Sequence edits to a minibinder against RatA

Target, the ribosome association toxin RatA from a Gammaproteobacteria bacterium: MIRLLGALAMLGLVSSTRAGEVEQLDVEHQDGIYNITMTFSVAAPLGAVRAVLTDYAHLSALNSAIVESQVLLARNDNSTRVRTRTKDCILFLCADITRIEDVTSDGAGGFQATIVPGLSDMKSGLARWRIQSRKEITRIAFDARMEPDFWIPPLIGPMLIKHRLRTHLKETAENVERLAAARH

Starting binder, 67 residues: LKFYFATKDEARELVEELAEDILDNDELYQKVLESAEEFAKKNNYSDDELEEAKKIFKEAVEEVRRR

Computed backbone of the complex, before any changes:
């Protein structure tokens, strides 16, 4: 059986790009830990994509849950400490969540962000952005592990959180495409 | 970390995003309400706060159902 993406890829080849379209998005939950993978492509140079993803003072442009972001400490040795504040809801309960992350380069145009323990509303977290340019298309492979440091309703909470994560990740992919295209 | 109850607009947006999961599944709808009660008890929210939050959620669901 040809996968749905296979059929769209044939149409996409005729029309050149499916920029901002999510190629893969998986969100899994086990024992309070959320594992995310997402891949998408944008019709923009690697440098433009990287500039959008590392514009740490304006991360609210990536998705609507991010209400504030700022650089706390920047080093010439490849580490930047970033604070983000997010507001998001499950059911009629909303949370105002602060994350403090250390962002380091992977040496290949990508980067990773690690939750700073004790300073965040997360017990732990690691996110990796791998960026690869092929001709005029940049492919982004994102993976993350998140462990919230707050109580979540046991029966329906993980399901609703997975829905919220999917919504915001799709929003981010679309905004990366839009913002990267505008930069060049 | 701060928790707060959704505004009417926030609740409407949530219900619209989850419509397929909530609007045709009365069991899920009731489990949502039960989870809110458990959360309020666990965190010592007042009965008045809980009832206002439930009212806002129920009104958002009814608004989406009428479409």
């Amino acid at each position: 059986m040809i996968r749905l993406l296979g059929a769209l890829a044939m149409l996409g080849l005729v029309s050149s790009t499916r920029a901002g379209e999510v190629e893969q998005l998986d969100v899994e939950h086990q024992d309070g830990i959320y594992n995310i993978t997402m891949t998408f492509s944008v019709a923009a140079p690697l440098g433009a994509v990287r500039a959008v993803l590392t514009d740490y003072a304006h991360l609210s442009a990536l998705n609507s849950a991010i209400v504030e972001s700022q650089v706390l400490l920047a080093r010439n040795d490849n580490s930047t400490r970033v604070r983000t504040r997010t507001k998001d809801c499950i059911l009629f309960l909303c949370a105002d969540i602060t994350r403090i992350e250390d962002v380091t380069s992977d040496g290949a145009g990508g980067f990773q962000a690690t939750i700073v323990p004790g300073l965040s509303d997360m017990k732990s977290g690691l996110a990796r952005w791998r960026i690869q340019s092929r001709k005029e298309i940049t492919r982004i492979a994102f993976d993350a592990r998140m462990e919230p440091d707050f109580w979540i309703p046991p029966l329906i909470g993980p399901m609703l959180i997975k829905h919220r994560l999917r919504t915001h990740l799709k929003e981010t992919a679309e905004n990366v495409e839009r913002l990267a295209a505008a930069r060049h | 970390l701060k928790f707060y109850f959704a505004t009417k607009d926030e609740a409407r947006e949530l219900v619209e995003e989850l419509a397929e999961d909530i609007l045709d599944n009365d069991e899920l709808y009731q489990k949502v309400l039960e989870s809110a009660e458990e959360f309020a008890k666990k965190n010592n929210y007042s009965d008045d706060e809980l009832e206002e939050a439930k009212k806002i959620f129920k009104e958002a669901v009814e608004e989406v159902r009428r479409r």

The site combined a target strand around C94, A95 and D96, a hydrophobic loop bearing L91 and F92, a loop bearing F150 and W151, and a helical surface from I156 to T167. Every structure and binding outcome described here was computed, and none was measured.

In the starting model, the binder's N-terminal strand paired with the target strand, with backbone hydrogen bonds from binder K2, Y4 and A6 to target D96, C94 and F92, respectively. Binder helix 1 faced target L91, H163 and R164, helix 2 covered F92, W151 and I156, and helix 3 also reached F92. Each step applied one binder edit to the running best.

Step 1 scored Y4R against the starting design, and its predicted binding was better. This strand position kept its backbone hydrogen bond and packing with target C94 but gave up contact with A95. A long, polar side chain may suit the position, although the contacts alone did not explain the gain. Y4R was carried forward.

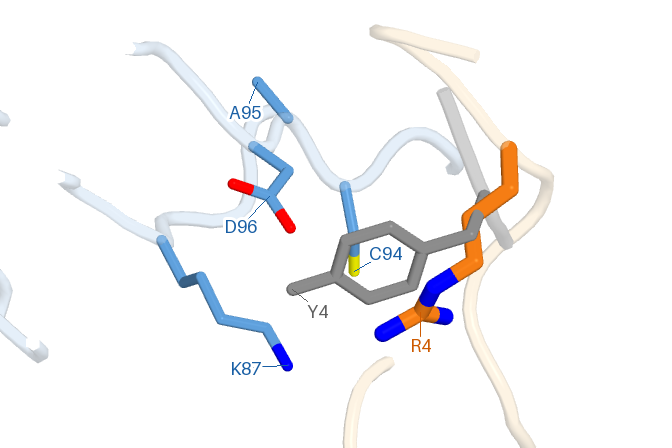
Y4R near target K87, C94, A95 and D96, with the old side chain in gray, the new one in orange and target residues in blue. The close-ups each come from a single predicted structure, whose polar contacts are dashed; the text follows the consensus of the predictions, so the two can differ.

In step 2, F5L made the binder hold the target less tightly in the model. On the binder strand, F5 had rested against target F92 and L93, whereas leucine only grazed them, and binder V32 and S35 also lost contact with F92. The larger ring probably filled out this hydrophobic cluster better, and F5 stayed.

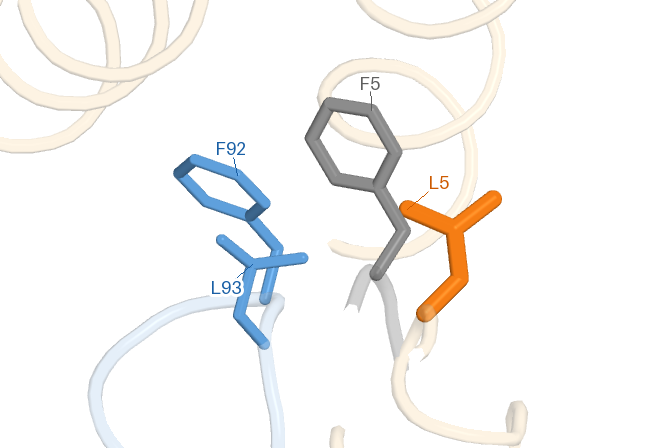
F5L with target F92 and L93.

Step 3, R4L, was dropped, with far worse predicted binding. Arginine had sat against target C94, but the leucine variant could not be placed reliably on the target. Leucine can make the same backbone hydrogen bond, so the side chain seemed to matter, though there were no dependable new contacts to show how.

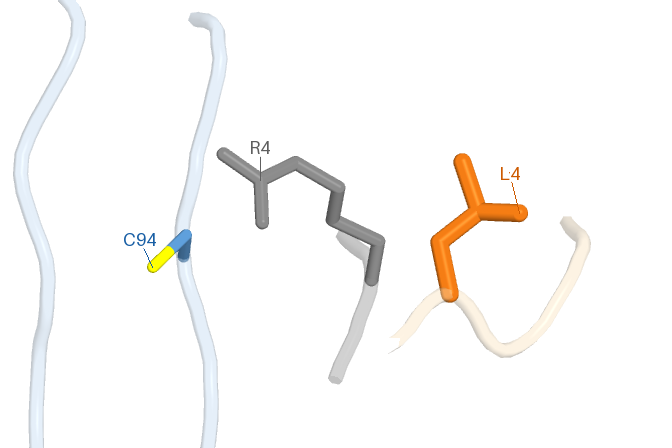
R4L beside target C94, with the variant superimposed on the earlier design's pose.

Step 4 compared E10F with the running best, and its computed binding was far worse. Binder E10, in helix 1, had touched target C89 and C94, and with phenylalanine no trustworthy arrangement of the complex emerged. A rigid, nonpolar ring may have fitted poorly beside the paired strands. E10 was retained.

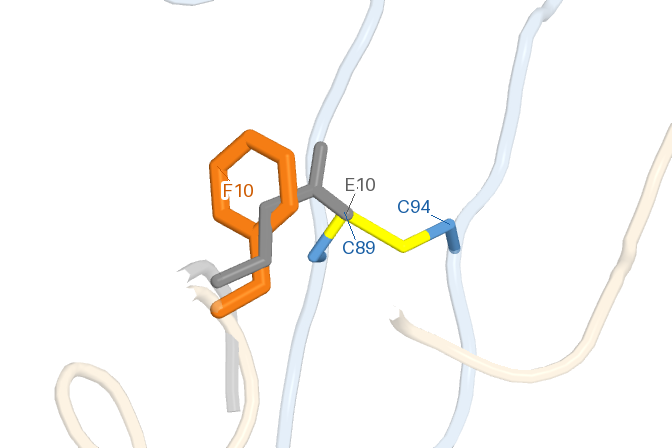
E10F with target C89 and C94.

In step 5, R4V greatly weakened the predicted binding and was discarded. As with leucine, the model found no convincing bound position to replace the one in which R4 met target C94. Valine generally favors strands, but that tendency was apparently not enough here.

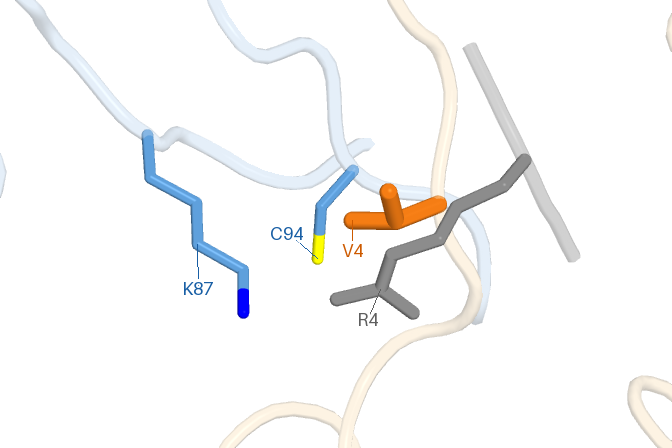
R4V near target K87 and C94.

Step 6, K42T, brought no clear gain or loss in predicted binding. The helix 2 lysine had lain against target W151, while threonine made no lasting target contact. Elsewhere, binder K31 reached target I156, and target K87 formed a salt bridge with binder E10 while also nearing the like-charged binder R4. Either the K42 contact mattered little or these shifts offset its loss. The running best kept K42.

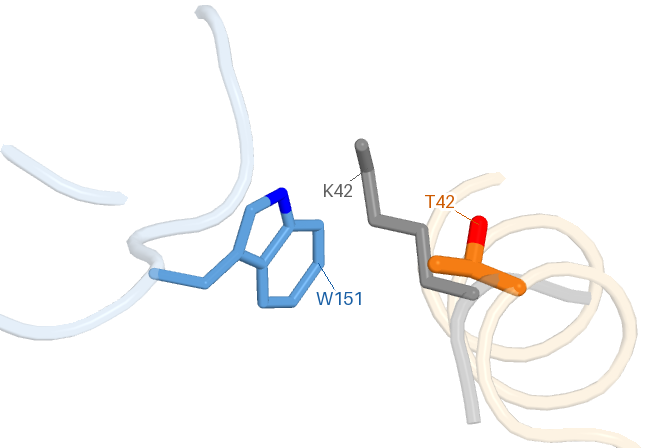
K42T beside target W151.

Step 7 set K2Q against the running best, and its modelled binding was worse. Glutamine preserved the strand's backbone hydrogen bond to target D96 but lost lysine's packing and salt bridge with target D121. Removing a positive charge near that acidic residue was the likely cost, and K2 stayed.

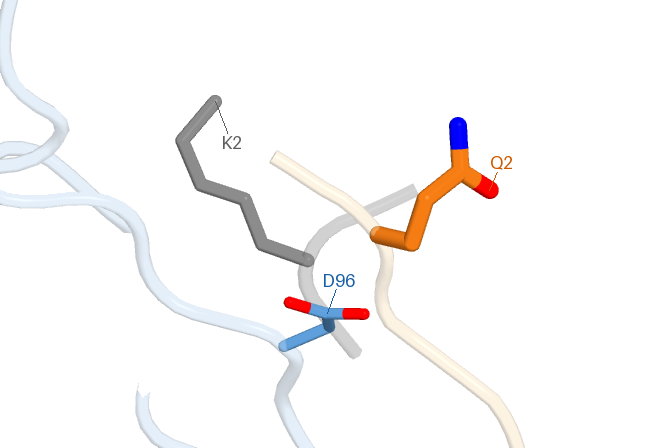
K2Q beside target D96, with the old binder superimposed on the new pose.

In step 8, F3L tightened the predicted binding. Leucine at this strand position kept the contacts with target A95 and F150 and added I152, while binder K2 also reached F150. The smaller, branched side chain may have settled against the target loop more easily than the ring. F3L joined Y4R in the running best.

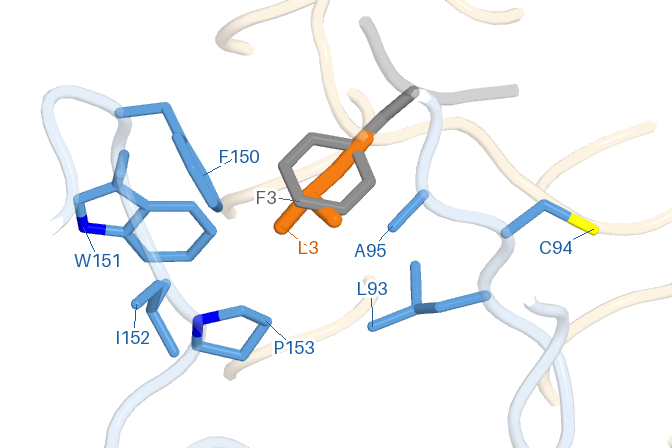
F3L among target L93, C94, A95, F150, W151, I152 and P153.

Step 9, A60E, was dropped for weaker predicted binding. The helix 3 alanine had only brushed target L91, and glutamate found no stable partner. At the N-terminus, binder L1 replaced K2 against target D121 and F150, and the salt bridge was lost. A larger, charged residue may have been awkward near the hydrophobic loop, but the link to that distant shift was unclear.

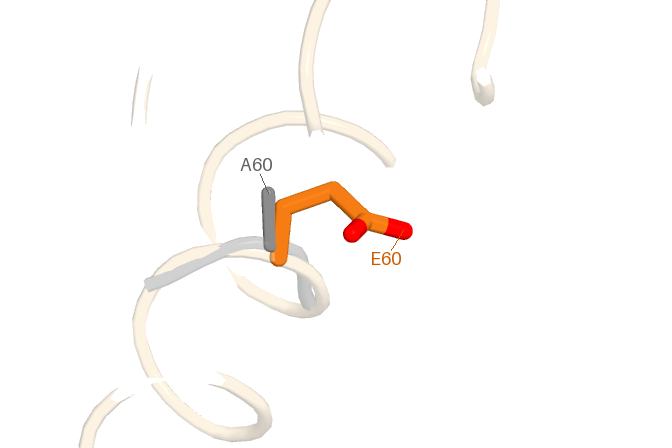
A60E with the old binder superimposed on the new pose and no target residue near enough to draw.

Step 10 tested the reversion R4Y, and computed binding was worse than for the running best. Tyrosine kept the C94 interactions and regained target A95, while binder K2 again yielded target D121 and F150 to L1. As in step 1, more packing at position 4 did not mean a better design. R4 remained.

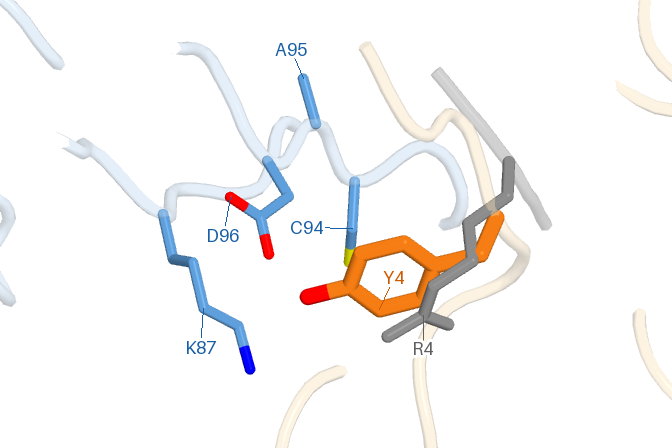
R4Y near target K87, C94, A95 and D96.

In step 11, L18Y gave the binder a firmer predicted hold. The helix 1 leucine had touched target M159 and L160. Tyrosine spread across L91, L160, H163 and R164 and hydrogen-bonded to the L160 backbone. Its ring and hydroxyl plausibly suited a patch that mixed nonpolar surface with an available backbone partner. Binder L28 gained target I156, although binder E10 lost C89 and C94 and binder K2 lost F150. L18Y was carried forward.

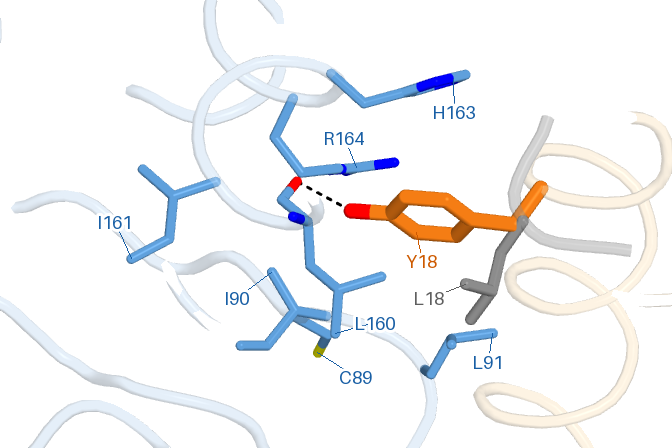
L18Y among target C89, I90, L91, L160, I161, H163 and R164, with the old binder superimposed on the new pose.

Step 12, L14M, was a keeper, with better predicted binding. One helical turn from binder Y18, methionine retained leucine's contacts with target C89 and L91 and extended to R164. Binder E10 recovered target C89 and C94, and binder E17 gained a hydrogen bond to target H163. The longer, flexible side chain probably spanned the space between the target's loop and helix better.

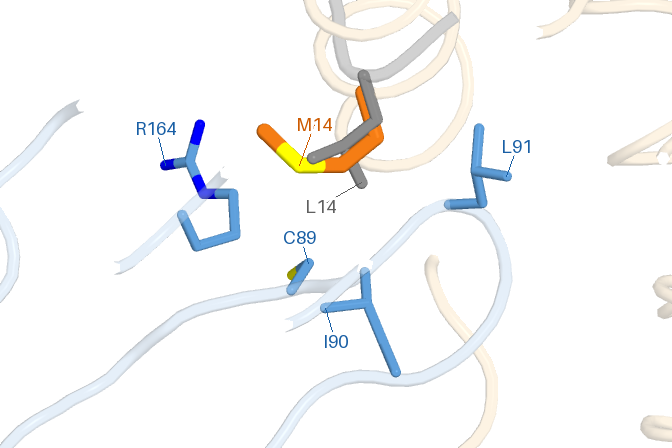
L14M with target C89, I90, L91 and R164.

Step 13 scored R4V on this updated running best, and its predicted binding was worse. This time the complex held its arrangement. Valine kept the backbone hydrogen bond to target C94 but no longer packed against that residue, and binder Y18 lost target I90. This suggested that strand pairing alone did not replace arginine's contribution. R4 stayed.

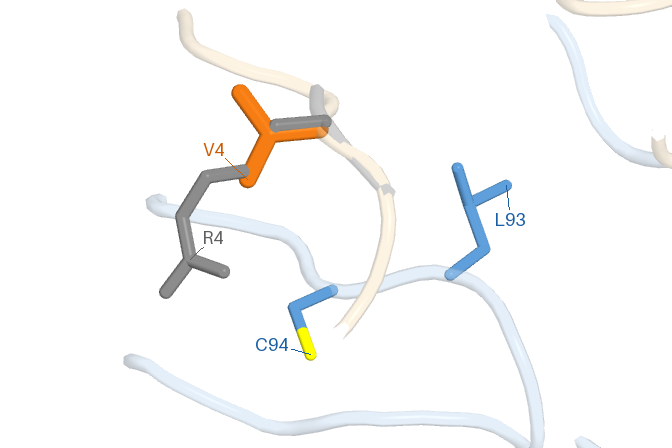
R4V beside target L93 and C94.

In step 14, I22F loosened the modelled binding and was set aside. The helix 1 isoleucine had scarcely reached target L91, and phenylalanine made fuller contact. Binder V32 and F39 also gained contacts, but binder Y18 lost target I90 and R164, and binder F57 lost L91. The ring may have won its place by displacing useful neighbors.

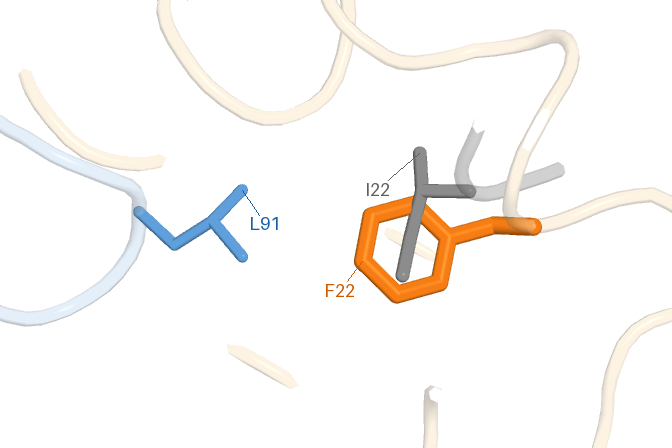
I22F beside target L91.

Step 15, Y18W, was dropped, with much weaker predicted binding. Tryptophan still met target L91, L160 and H163 and added M159, but it lost I90, R164 and the hydrogen bond to the L160 backbone. Binder M14 also lost R164. The bulkier ring, lacking a hydroxyl, probably could not reproduce tyrosine's fit, and the return of binder K2's salt bridge to target D121 did not compensate.

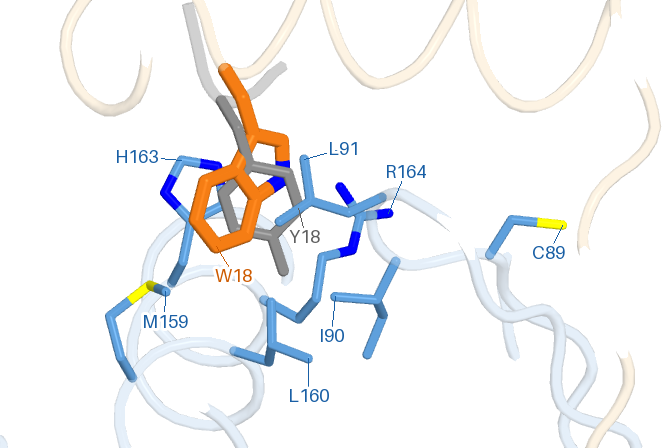
Y18W among target C89, I90, L91, M159, L160, H163 and R164.

Step 16 compared V15Y with the running best, and its computed binding was far worse. The helix 1 valine had made only glancing contact with target L91. Tyrosine pressed against it and hydrogen-bonded to the backbone of L91 and F92, and binder K2 again paired with target D121. However, binder Y18 lost its hydrogen bond to target L160. Added bulk near L91 may again have disturbed a better arrangement, and V15 was retained.

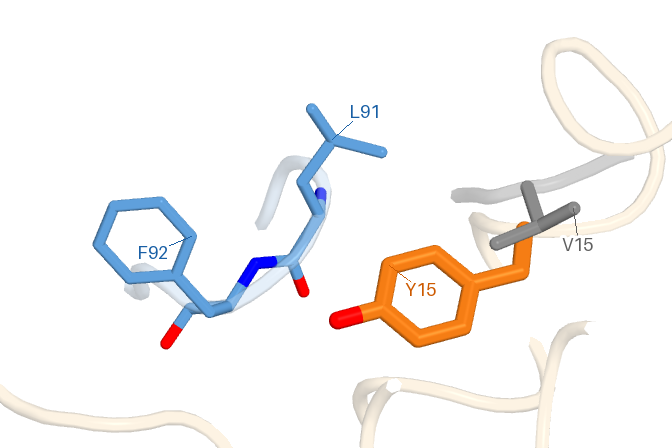
V15Y with target L91 and F92.

The best design overall carried F3L/Y4R/L14M/L18Y, had a confidently modelled interface, and was predicted to bind far better than the start: LKLRFATKDEAREMVEEYAEDILDNDELYQKVLESAEEFAKKNNYSDDELEEAKKIFKEAVEEVRRR

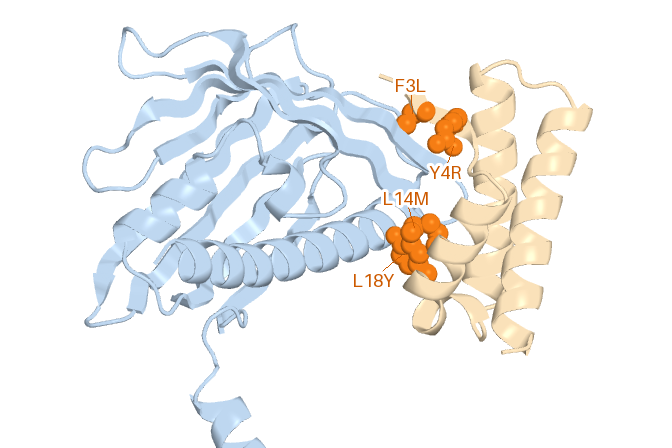
The whole final complex, with the target in pale blue, the binder in pale orange and the side chains changed by F3L/Y4R/L14M/L18Y as orange spheres.

Taken together, the predictions favored a binder that paired its backbone with target D96, C94 and F92 and surrounded the L91 and F92 loop with closely fitted side chains. On the binder strand, they preferred positively charged K2 and R4, a leucine at position 3 against target A95 and F150, and an aromatic F5 against target F92. The K2 salt bridge was absent from the best design, so it did not appear essential. In helix 1, they favored E10 by target C89 and C94, a flexible M14 reaching target R164, and Y18 combining broad packing with a hydrogen bond to the target L160 backbone. Binder E17 supplied polar contacts to the target helix, and helix 2 covered target F92, W151 and I156, but of these positions only K42 was varied, and it tolerated threonine.

The predictions disfavored leucine, valine or tyrosine at binder position 4, tryptophan at 18, glutamate at 60, and the aromatic rings tried at 10, 15 and 22. Around target L91, new contacts did not pay when they came at the expense of those made by binder Y18.